# Substitutions in a nanobody modelled against NADH dehydrogenase 1 beta subcomplex subunit 7

The starting design was a 122-residue nanobody (VHH) set against a helix and the N-terminal region of NADH dehydrogenase [ubiquinone] 1 beta subcomplex subunit 7 from Hydroidolina. All structures and binding effects were computed rather than measured, and may be mistaken.

Target sequence: MAATKSPFLKNAPASLPDEPSRRMIATQQEMMDAQVPLRFRDFCAHLYIPLMQCRYETSKAPWKCKEEKHEWEECEMADYYRRMRDKYRETLKKQAEEKAAAAAAAAESS

Starting binder sequence: QVQLQESGGGLVQAGGSLRLSCAVSGSTSRILFLDWYRQAPGKQRELVASLFMPRATDYADSVKGRFTITRDNAKNTVYLQMNSLKPEDTAVYYCHAITRSLANPDRLDDYWGQGTQVTVSS

Modelled complex:
Amino acid sequence: MAATKSPFLKNAPASLPDEPSRRMIATQQEMMDAQVPLRFRDFCAHLYIPLMQCRYETSKAPWKCKEEKHEWEECEMADYYRRMRDKYRETLKKQAEEKAAAAAAAAESS
Amino acid sequence: QVQLQESGGGLVQAGGSLRLSCAVSGSTSRILFLDWYRQAPGKQRELVASLFMPRATDYADSVKGRFTITRDNAKNTVYLQMNSLKPEDTAVYYCHAITRSLANPDRLDDYWGQGTQVTVSS
């Protein structure tokens, strides 16, 4: 018997579902070997490495490596918003925990 | 206060396509992002796709490359285009929104739709 929700919240889960952990695409060794700057050792490092290589091969000419730069920048933007979503989800979970704790305390006092 | 209504579910053969819609109404200017979740029988509800305005998207690994989340420029409707459907995609699909709370902007609210059934036959 799997009764999980009140009638008023039939479609709402009790708490937000957990997300699977995200895995870095570039390995630590790959980032070290390519000498990726520490500030760019993030989820998008696998796209920064080809950008670095392209810039080295083209002597950093500003009109070159546009595709590599674009792909890296799109990844960084998506990763930024993903981290913002993670923070919002964590806030919602904390708020739900606070609400449940307050409800439990009220029930014990009655 | 935000209201969400899903539509577009149905029965489709494996390899087929469906397009789900999430109609959004109410206080839509406070929405931070919209998600699609799904829940298969006997399983926990899981995140499928997420849209953070105006164009940042994210997908579960199991659907990446097959599903696309988009928004109508006229606003108020978010879509989930589902291609190359597999029987494993059978589930009730739910639209979900996160907003800042009107009463306290440091707090958040979330809203769920009623869900739409997608059934993929082999």
């Amino acid at each position: 018997m799997a009764a999980t929700k009140s009638p008023f919240l039939k479609n709402a889960p009790a708490s937000l579902p957990d997300e699977p952990s995200r895995r870095m695409i570039a390995t630590q060794q790959e980032m070290m070997d390519a000498q990726v700057p520490l500030r760019f050792r993030d989820f998008c490092a696998h796209l920064y490495i080809p950008l670095m290589q392209c810039r080295y091969e083209t002597s950093k000419a500003p009109w070159k490596c546009k595709e590599e730069k674009h792909e890296w920048e799109e990844c960084e933007m998506a990763d930024y918003y993903r981290r913002m979503r993670d923070k919002y989800r964590e806030t919602l979970k904390k708020q739900a925990e606070e609400k449940a704790a307050a409800a439990a305390a009220a029930a014990e006092s009655s | 206060q935000v209201q969400l209504q899903e539509s577009g579910g149905g029965l489709v053969q494996a390899g087929g396509s469906l397009r789900l819609s999430c109609a959004v109404s109410g206080s839509t200017s406070r929405i931070l992002f919209l998600d699609w979740y799904r829940q298969a029988p006997g399983k926990q509800r899981e995140l499928v796709a997420s849209l953070f305005m105006p164009r940042a998207t994210d997908y579960a690994d199991s659907v990446k490359g097959r599903f696309t989340i988009t928004r109508d420029n006229a606003k108020n409707t978010v879509y989930l285009q589902m291609n190359s459907l597999k029987p494993e995609d059978t589930a009730v699909y739910y639209c979900h929104a996160i907003t800042r709370s009107l009463a306290n902007p440091d707090r958040l609210d979330d809203y769920w739709g009623q869900g739409t059934q997608v059934t993929v036959s082999s």

Numbering is sequential along each chain and follows no antibody scheme. Binder Leu32, Phe33, Phe52 and Ala56 covered the target helix from Tyr81 to Tyr88, and binder Asp58 paired with target Arg82 and Arg85. CDR3 lay further along, around target Leu92 and Gln95, while the framework met the target between Asn11 and Glu19. Each mutant was made from, and compared with, the current lead, meaning the best design up to that point.

## 1. Phe33Trp/Asp110Ala

For the Phe33Trp/Asp110Ala mutant, predicted binding deteriorated. Binder Phe33 had rested against target Arg85 and Tyr88, and binder Asp110 against target Leu92. The mutant could not be placed reliably, so the effects of the larger ring and the shorter side chain remained unresolved. The starting design was kept.

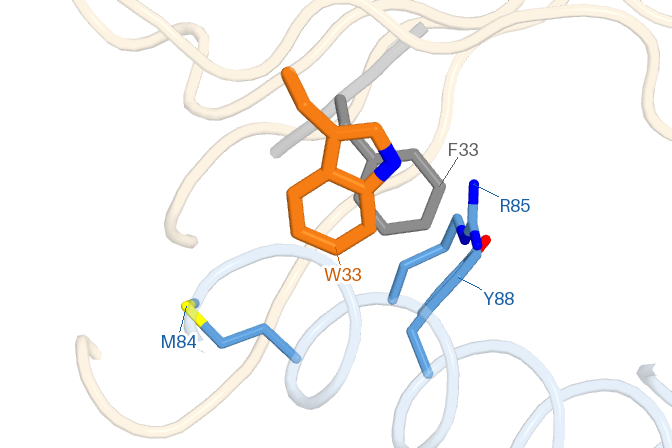
Phe33Trp near target Met84, Arg85 and Tyr88, with the old side chain in gray, the new one in orange and target residues in blue. Only one of the repeated predictions is pictured each time, with dashes for its possible hydrogen bonds; the text counts only contacts that most of the models share.

## 2. Leu32Met/Phe52Leu/Ala56Ile/Asp110Tyr

Against the current lead, Leu32Met/Phe52Leu/Ala56Ile/Asp110Tyr was predicted to bind more weakly. In a shifted pose, binder positions 32 and 52 both lost target Tyr88, and position 56 moved from target Tyr81 to Met77. Binder Tyr110 left target Leu92 and only grazed Phe8 and Leu9. Poorer coverage of the helix may explain the decline, and the substitutions were dropped.

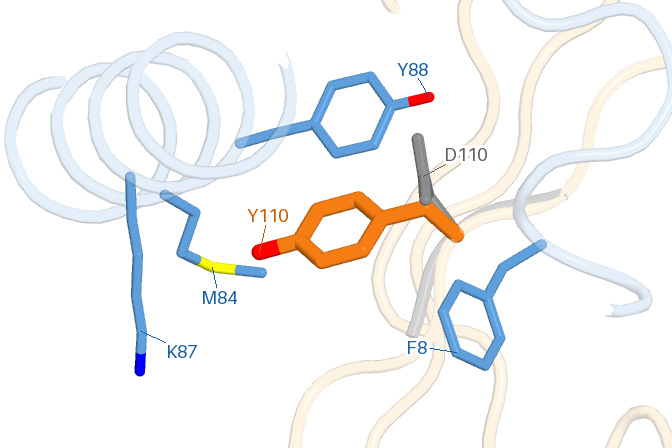
Asp110Tyr with target Phe8, Met84, Lys87 and Tyr88, the old binder superposed on the new pose.

## 3. Arg107Leu

With Arg107Leu, the binder appeared to bind more tightly in the model. This CDR3 position gave up a salt bridge to target Glu98 but still lay against Gln95. The pose shifted, letting binder Asp35 pair with target Arg85 and binder Tyr37 form hydrogen bonds to target Glu19 and Arg85. These polar contacts plausibly outweighed the lost bridge, and the mutant became the current lead.

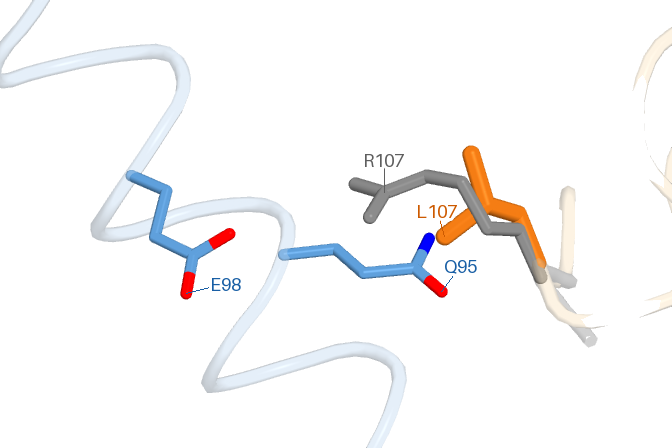
Arg107Leu beside target Gln95 and Glu98.

## 4. Leu32Tyr/Phe52Val

Carrying Leu32Tyr/Phe52Val, the binder was predicted to engage the target far less readily. Binder Leu32 had touched target Tyr88, while binder Phe52 had spanned target Tyr81, Arg82 and Arg85. No dependable pose emerged, although a short, branched valine might well cover less helix than a phenyl ring. Neither substitution was kept.

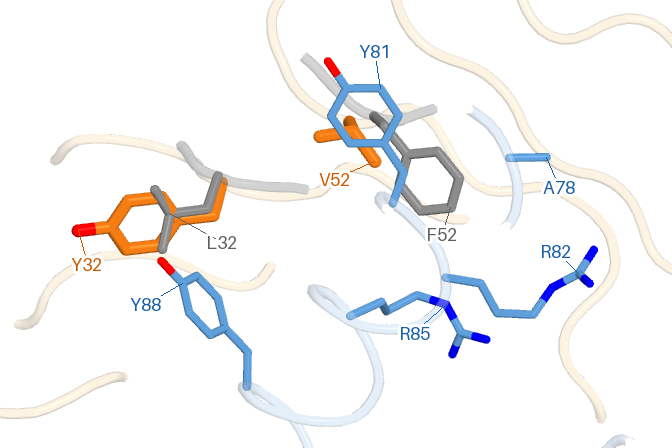
Phe52Val and Leu32Tyr with target Tyr81, Arg82, Arg85 and Tyr88.

## 5. Ile98Arg/Leu107Gly

Once the binder acquired Ile98Arg/Leu107Gly, the complex was expected to be much less stable. The replaced CDR3 side chains had met target Leu92 and Gln95, respectively, and the mutant's placement was uncertain. Putting a charge at a hydrophobic contact and removing the leucine side chain could each have been costly. The current lead stood.

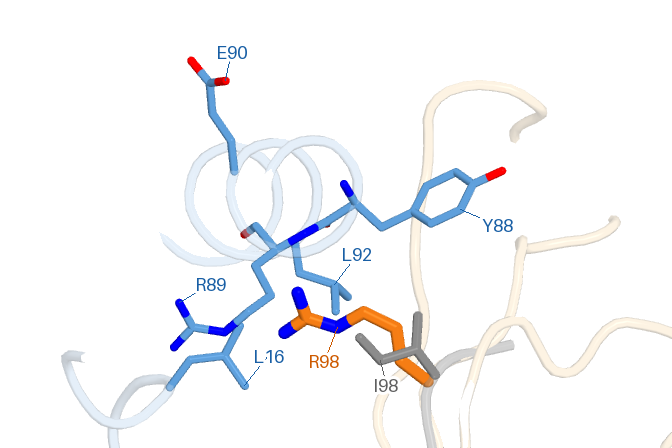
Ile98Arg, overlaid on the earlier pose, near target Leu16, Tyr88, Arg89 and Leu92.

## 6. Phe52Leu/Arg55Val

For Phe52Leu/Arg55Val, predicted binding improved. Binder Leu52 retained target Tyr81 and Arg82 but no longer reached Arg85. Binder Arg55 had lacked a stable partner, whereas Val55 settled against target Met77, and binder Ala56 moved from target Tyr81 to Ala78. The new nonpolar contact may have helped, as may removing a positive charge near an arginine-rich helix, but neither substitution was tested alone. Both were carried forward.

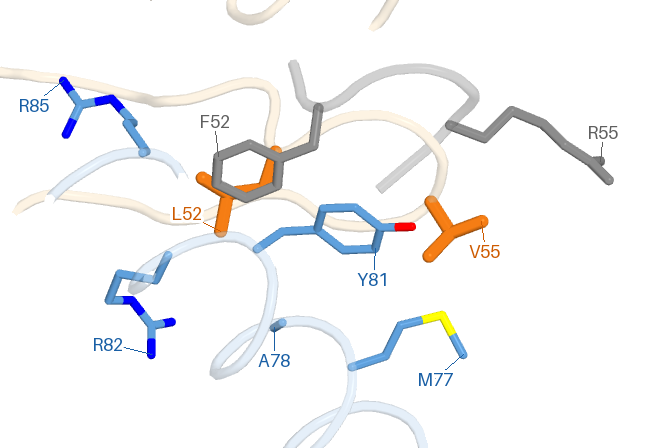
Phe52Leu and Arg55Val with target Met77, Ala78, Tyr81, Arg82 and Arg85.

## 7. Leu52Gln/Asp58Glu/Asp109Gly/Asp110Val

Relative to the current lead, Leu52Gln/Asp58Glu/Asp109Gly/Asp110Val was computed to bind far more weakly. Binder Asp58 had bridged target Arg22 and Arg82, with binder Leu52 also against Arg82, and the two CDR3 aspartates had lain by target Leu92. A longer acid or a polar residue at binder position 52 might have disturbed this arrangement, but there was no reliable pose to confirm it. The mutant was discarded.

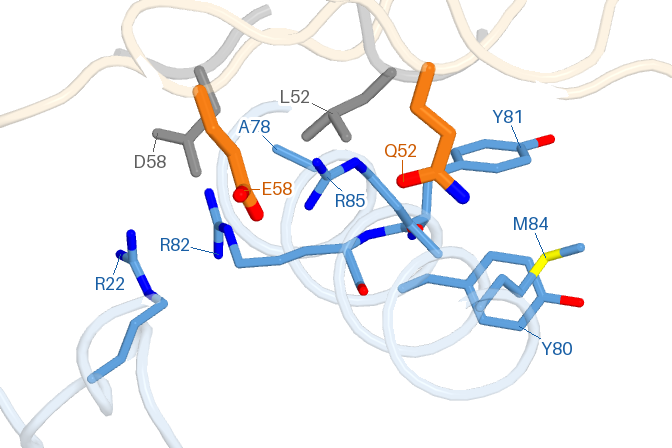
Leu52Gln and Asp58Glu, overlaid on the earlier pose, near target Arg22, Tyr81, Arg82 and Arg85.

## 8. Pro54Tyr/Asp109Val

With Pro54Tyr/Asp109Val, the modelled binder appeared to hold the target about as tightly as before. Binder position 54 made no lasting contact with either side chain, and position 109 still only brushed target Leu92, consistent with peripheral roles. Binder Val55 gained target Tyr81 without evident benefit, and the current lead was retained.

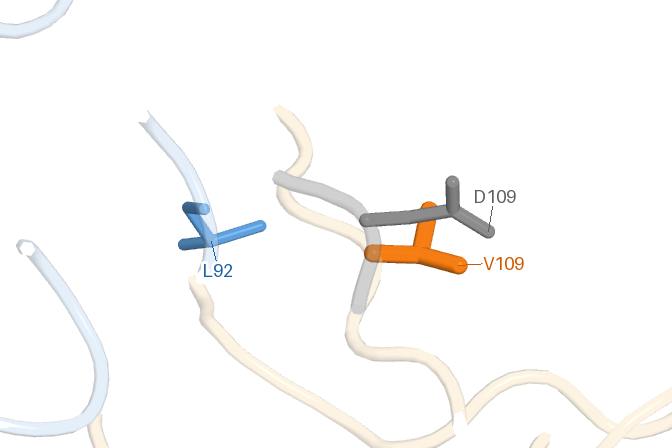
Asp109Val beside target Leu92.

## 9. Ile98Val/Leu108Met

Bearing Ile98Val/Leu108Met, the binder was predicted to bind much less readily. Binder Leu108 had nestled among target Tyr88, Thr91 and Leu92, with a backbone hydrogen bond to Gln95, and binder Ile98 had also met Leu92. The mutant found no convincing placement and was dropped. Both substitutions preserved hydrophobicity, which suggests that side-chain shape mattered at this patch.

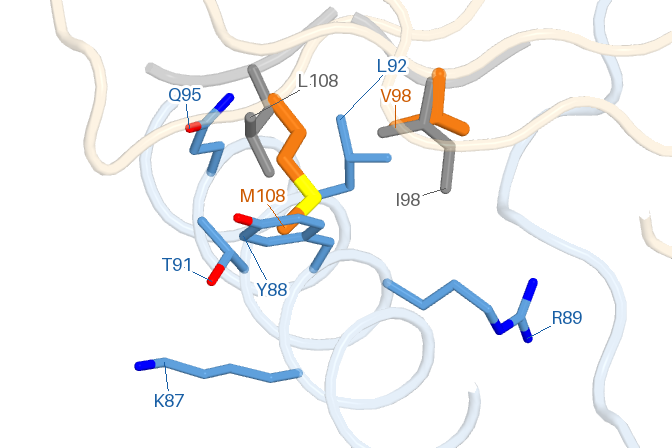
Leu108Met and Ile98Val, overlaid on the earlier pose, near target Tyr88, Thr91, Leu92 and Gln95.

## 10. Asp58Arg/Asp106Leu

After Asp58Arg/Asp106Leu, the complex was expected to be far less stable. Binder Asp106 had only skimmed target Gln95, whereas binder Asp58 had formed salt bridges with target Arg22 and Arg82. Repulsion from the reversed charge is a likely cause, though the substitutions were not separated and the pose was unresolved. Neither was adopted.

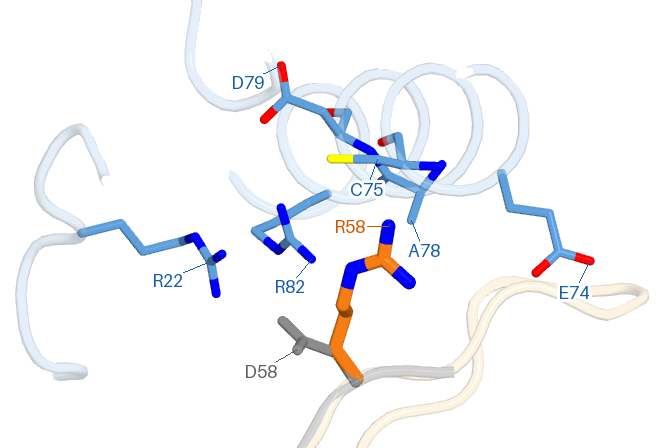
Asp58Arg, overlaid on the earlier pose, near target Arg22, Asp79 and Arg82.

## 11. Phe33Gly

For the Phe33Gly mutant, computed binding declined. Removing the ring abolished its packing against target Tyr81, Met84, Arg85 and Tyr88. Binder Asp35 switched from target Arg85 to Arg89, which binder Leu47 and Ser50 also engaged, while binder Tyr37 lost its hydrogen bonds to target Glu19 and Arg85. The new contacts apparently did not compensate, and the current lead was unchanged.

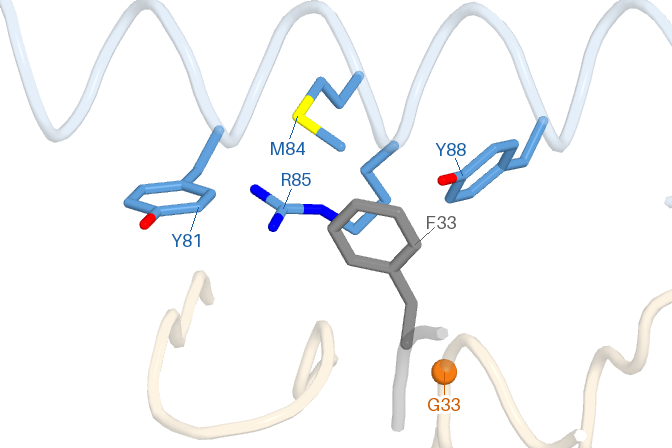
Phe33Gly with target Tyr81, Met84, Arg85 and Tyr88.

## 12. Phe33Gly/Leu52Tyr/Met53Gly/Ala56Val

Compared with the current lead, Phe33Gly/Leu52Tyr/Met53Gly/Ala56Val was predicted to bind more tightly. Binder Gly33 again had no steady partner, but Tyr52 now lay on target Arg85 and Tyr88, perhaps standing in for the missing ring. Binder Gly53 and Val56 made only glancing contacts. Binder Val55 and Thr57 gained target Tyr81, and binder Ser50 packed against target Arg85, although binder Arg100 lost a hydrogen bond to target Tyr88.

A substitution that was unfavorable alone was thus accommodated alongside a remodelled CDR2. All four passed into the current lead.

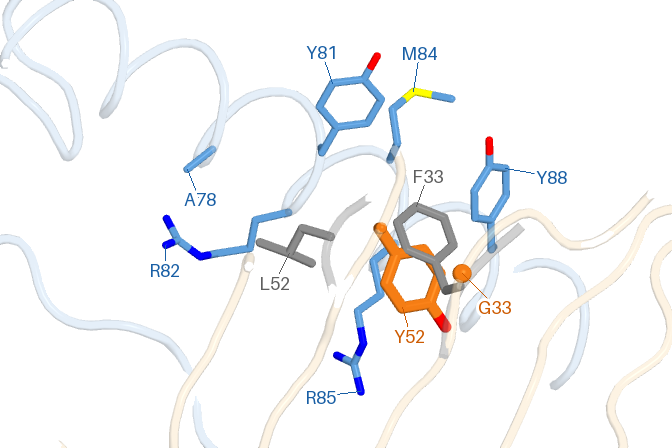
Leu52Tyr and Phe33Gly with target Tyr81, Met84, Arg85 and Tyr88.

## 13. Asp106Gly/Leu108Ser

With Asp106Gly/Leu108Ser, the binder appeared in the prediction to bind far less tightly. Binder Asp106 had made only marginal contact with target Gln95, so the likelier cause was that small, polar Ser108 could not replace leucine against target Tyr88, Thr91 and Leu92. No trustworthy pose was obtained, and the mutant was set aside.

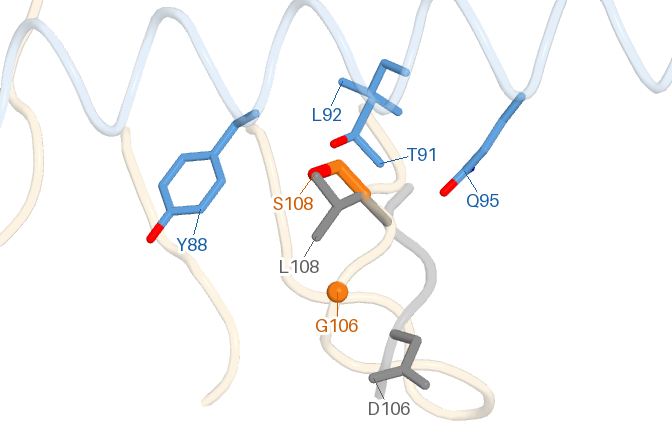
Leu108Ser and Asp106Gly, overlaid on the earlier pose, near target Tyr88, Thr91, Leu92 and Gln95.

## 14. Tyr52Phe/Gly53Met

Given Tyr52Phe/Gly53Met, the binder was computed to engage the target much less readily. Binder Phe52 spread across target Tyr81, Met84, Arg85 and Tyr88, while binder Met53 merely grazed Tyr81. However, the pose shifted, separating binder Asp35 from target Arg85 and breaking the hydrogen bonds from binder Tyr37 to target Glu19 and Arg85. Broader packing seemingly could not replace this network. Either the lost hydroxyl or the replaced glycine could have been responsible, and neither substitution was kept.

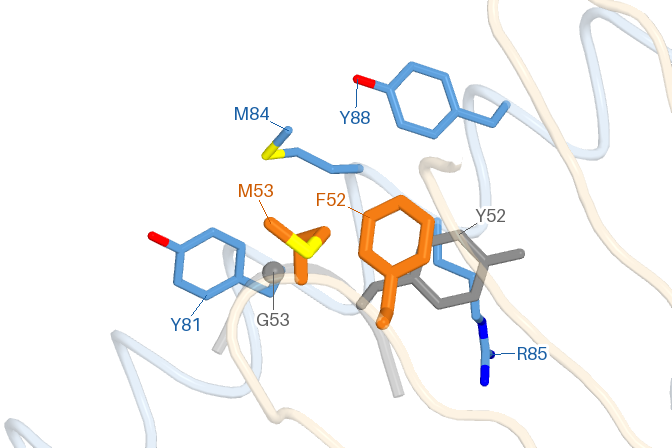
Tyr52Phe and Gly53Met with target Tyr81, Met84, Arg85 and Tyr88.

## 15. Leu32Asp/Gly53Ile/Pro54Gln/Val56Gly

With Leu32Asp/Gly53Ile/Pro54Gln/Val56Gly in place, the complex was expected to be much less stable. Binder Leu32 and Pro54 had leaned on target Tyr88 and Tyr81, respectively. Polar replacements may have suited those rings poorly, and relocating a glycine could have reshaped CDR2, but the mutant could not be positioned with confidence. It was not pursued.

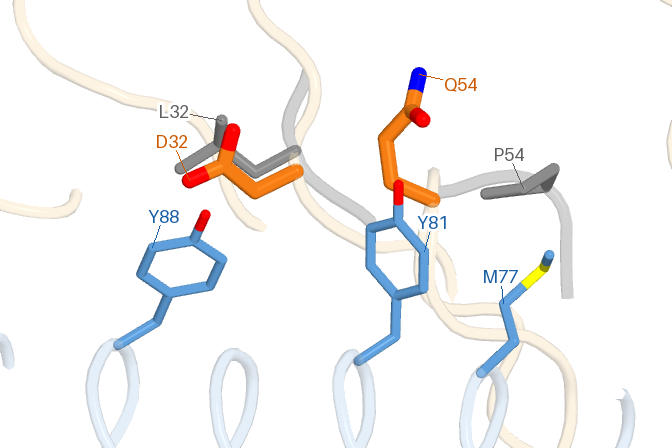
Pro54Gln and Leu32Asp, overlaid on the earlier pose, near target Met77, Tyr81 and Tyr88.

## 16. Asp35Ser/Thr57Arg/Asp58Leu/Asp106Tyr

Set against the current lead, Asp35Ser/Thr57Arg/Asp58Leu/Asp106Tyr had far weaker predicted binding. Binder Asp35 had paired with target Arg85, and binder Asp58 with target Arg22 and Arg82. Both acids were removed, while binder Thr57, which had adjoined target Arg82, became positively charged. Lost charge complementarity is a reasonable inference, although no firm pose was found. The current lead remained.

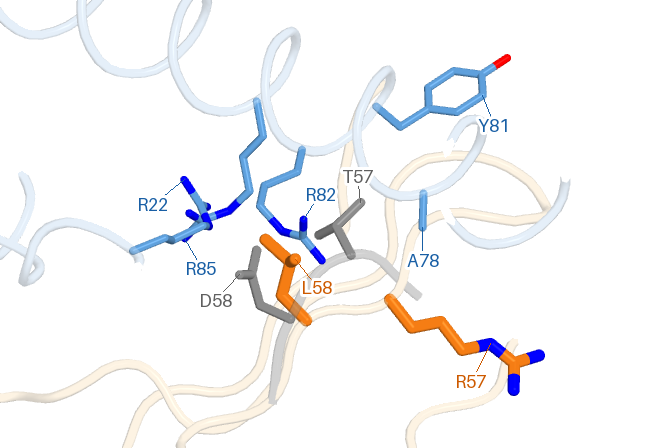
Asp58Leu and Thr57Arg, overlaid on the earlier pose, near target Arg22, Tyr81, Arg82 and Arg85.

## 17. Leu32Asn/Asp35Glu/Tyr52Ile/Val55Leu

With Leu32Asn/Asp35Glu/Tyr52Ile/Val55Leu, the modelled binder appeared to bind far less tightly. The substitutions altered the binder's partners for target Arg85 and Tyr88, along with the valine lying on target Met77, Ala78 and Tyr81. Without a reliable pose, the contacts could not single out a cause. The mutant was rejected.

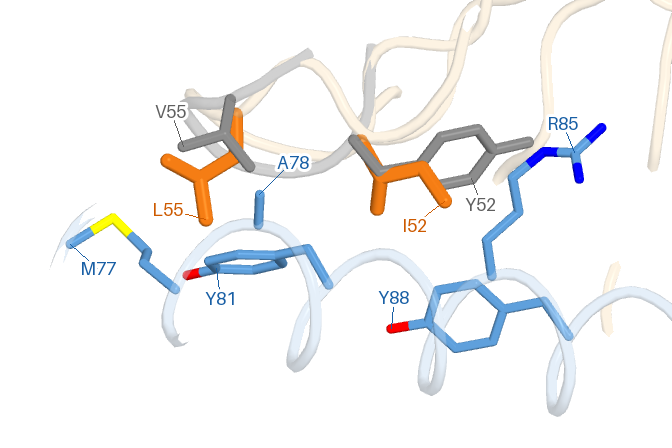
Tyr52Ile and Val55Leu, overlaid on the earlier pose, near target Met77, Tyr81, Arg85 and Tyr88.

## The best design and what the target favors

Mutant 12 was the best overall, differing from the start by Phe33Gly/Phe52Tyr/Met53Gly/Arg55Val/Ala56Val/Arg107Leu. Its predicted binding was far better than that of the starting design, and its interface was modelled with moderate confidence.

Final binder sequence: QVQLQESGGGLVQAGGSLRLSCAVSGSTSRILGLDWYRQAPGKQRELVASLYGPVVTDYADSVKGRFTITRDNAKNTVYLQMNSLKPEDTAVYYCHAITRSLANPDLLDDYWGQGTQVTVSS

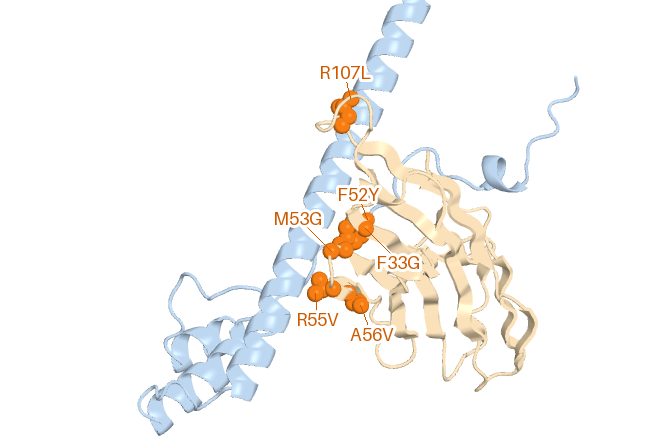
The final complex, with the target in pale blue, the binder in pale orange and side chains that differ from the start as orange spheres.

The predictions favored acidic binder residues facing the target's arginines: Asp35 for target Arg85, and Asp58 for target Arg22 and Arg82. Hydrogen bonds from binder Tyr37 and Ser50 completed the network around target Arg85. Binder framework residues Arg45, Trp112 and Gln114 held the target's N-terminal region but were never varied.

Along the helix, the predictions favored aliphatic binder side chains: Val55 near target Met77, Leu32 on target Tyr88, Ile98 and Leu108 around target Leu92, and Leu107 beside target Gln95. Every lead also placed an aromatic ring against target Arg85 and Tyr88, supplied by binder Phe33 or by Tyr52 in the company of Gly33, Gly53 and Val56.

The models argued against removing that ring without a replacement, neutralizing or reversing the acids, and putting polar residues at binder positions 32, 98 or 108. Even conservative substitutions at the target Leu92 patch fared poorly, as did broader packing that came at the expense of the Arg85 network. Most substitutions were tested in groups, so these preferences for individual positions remain inferences.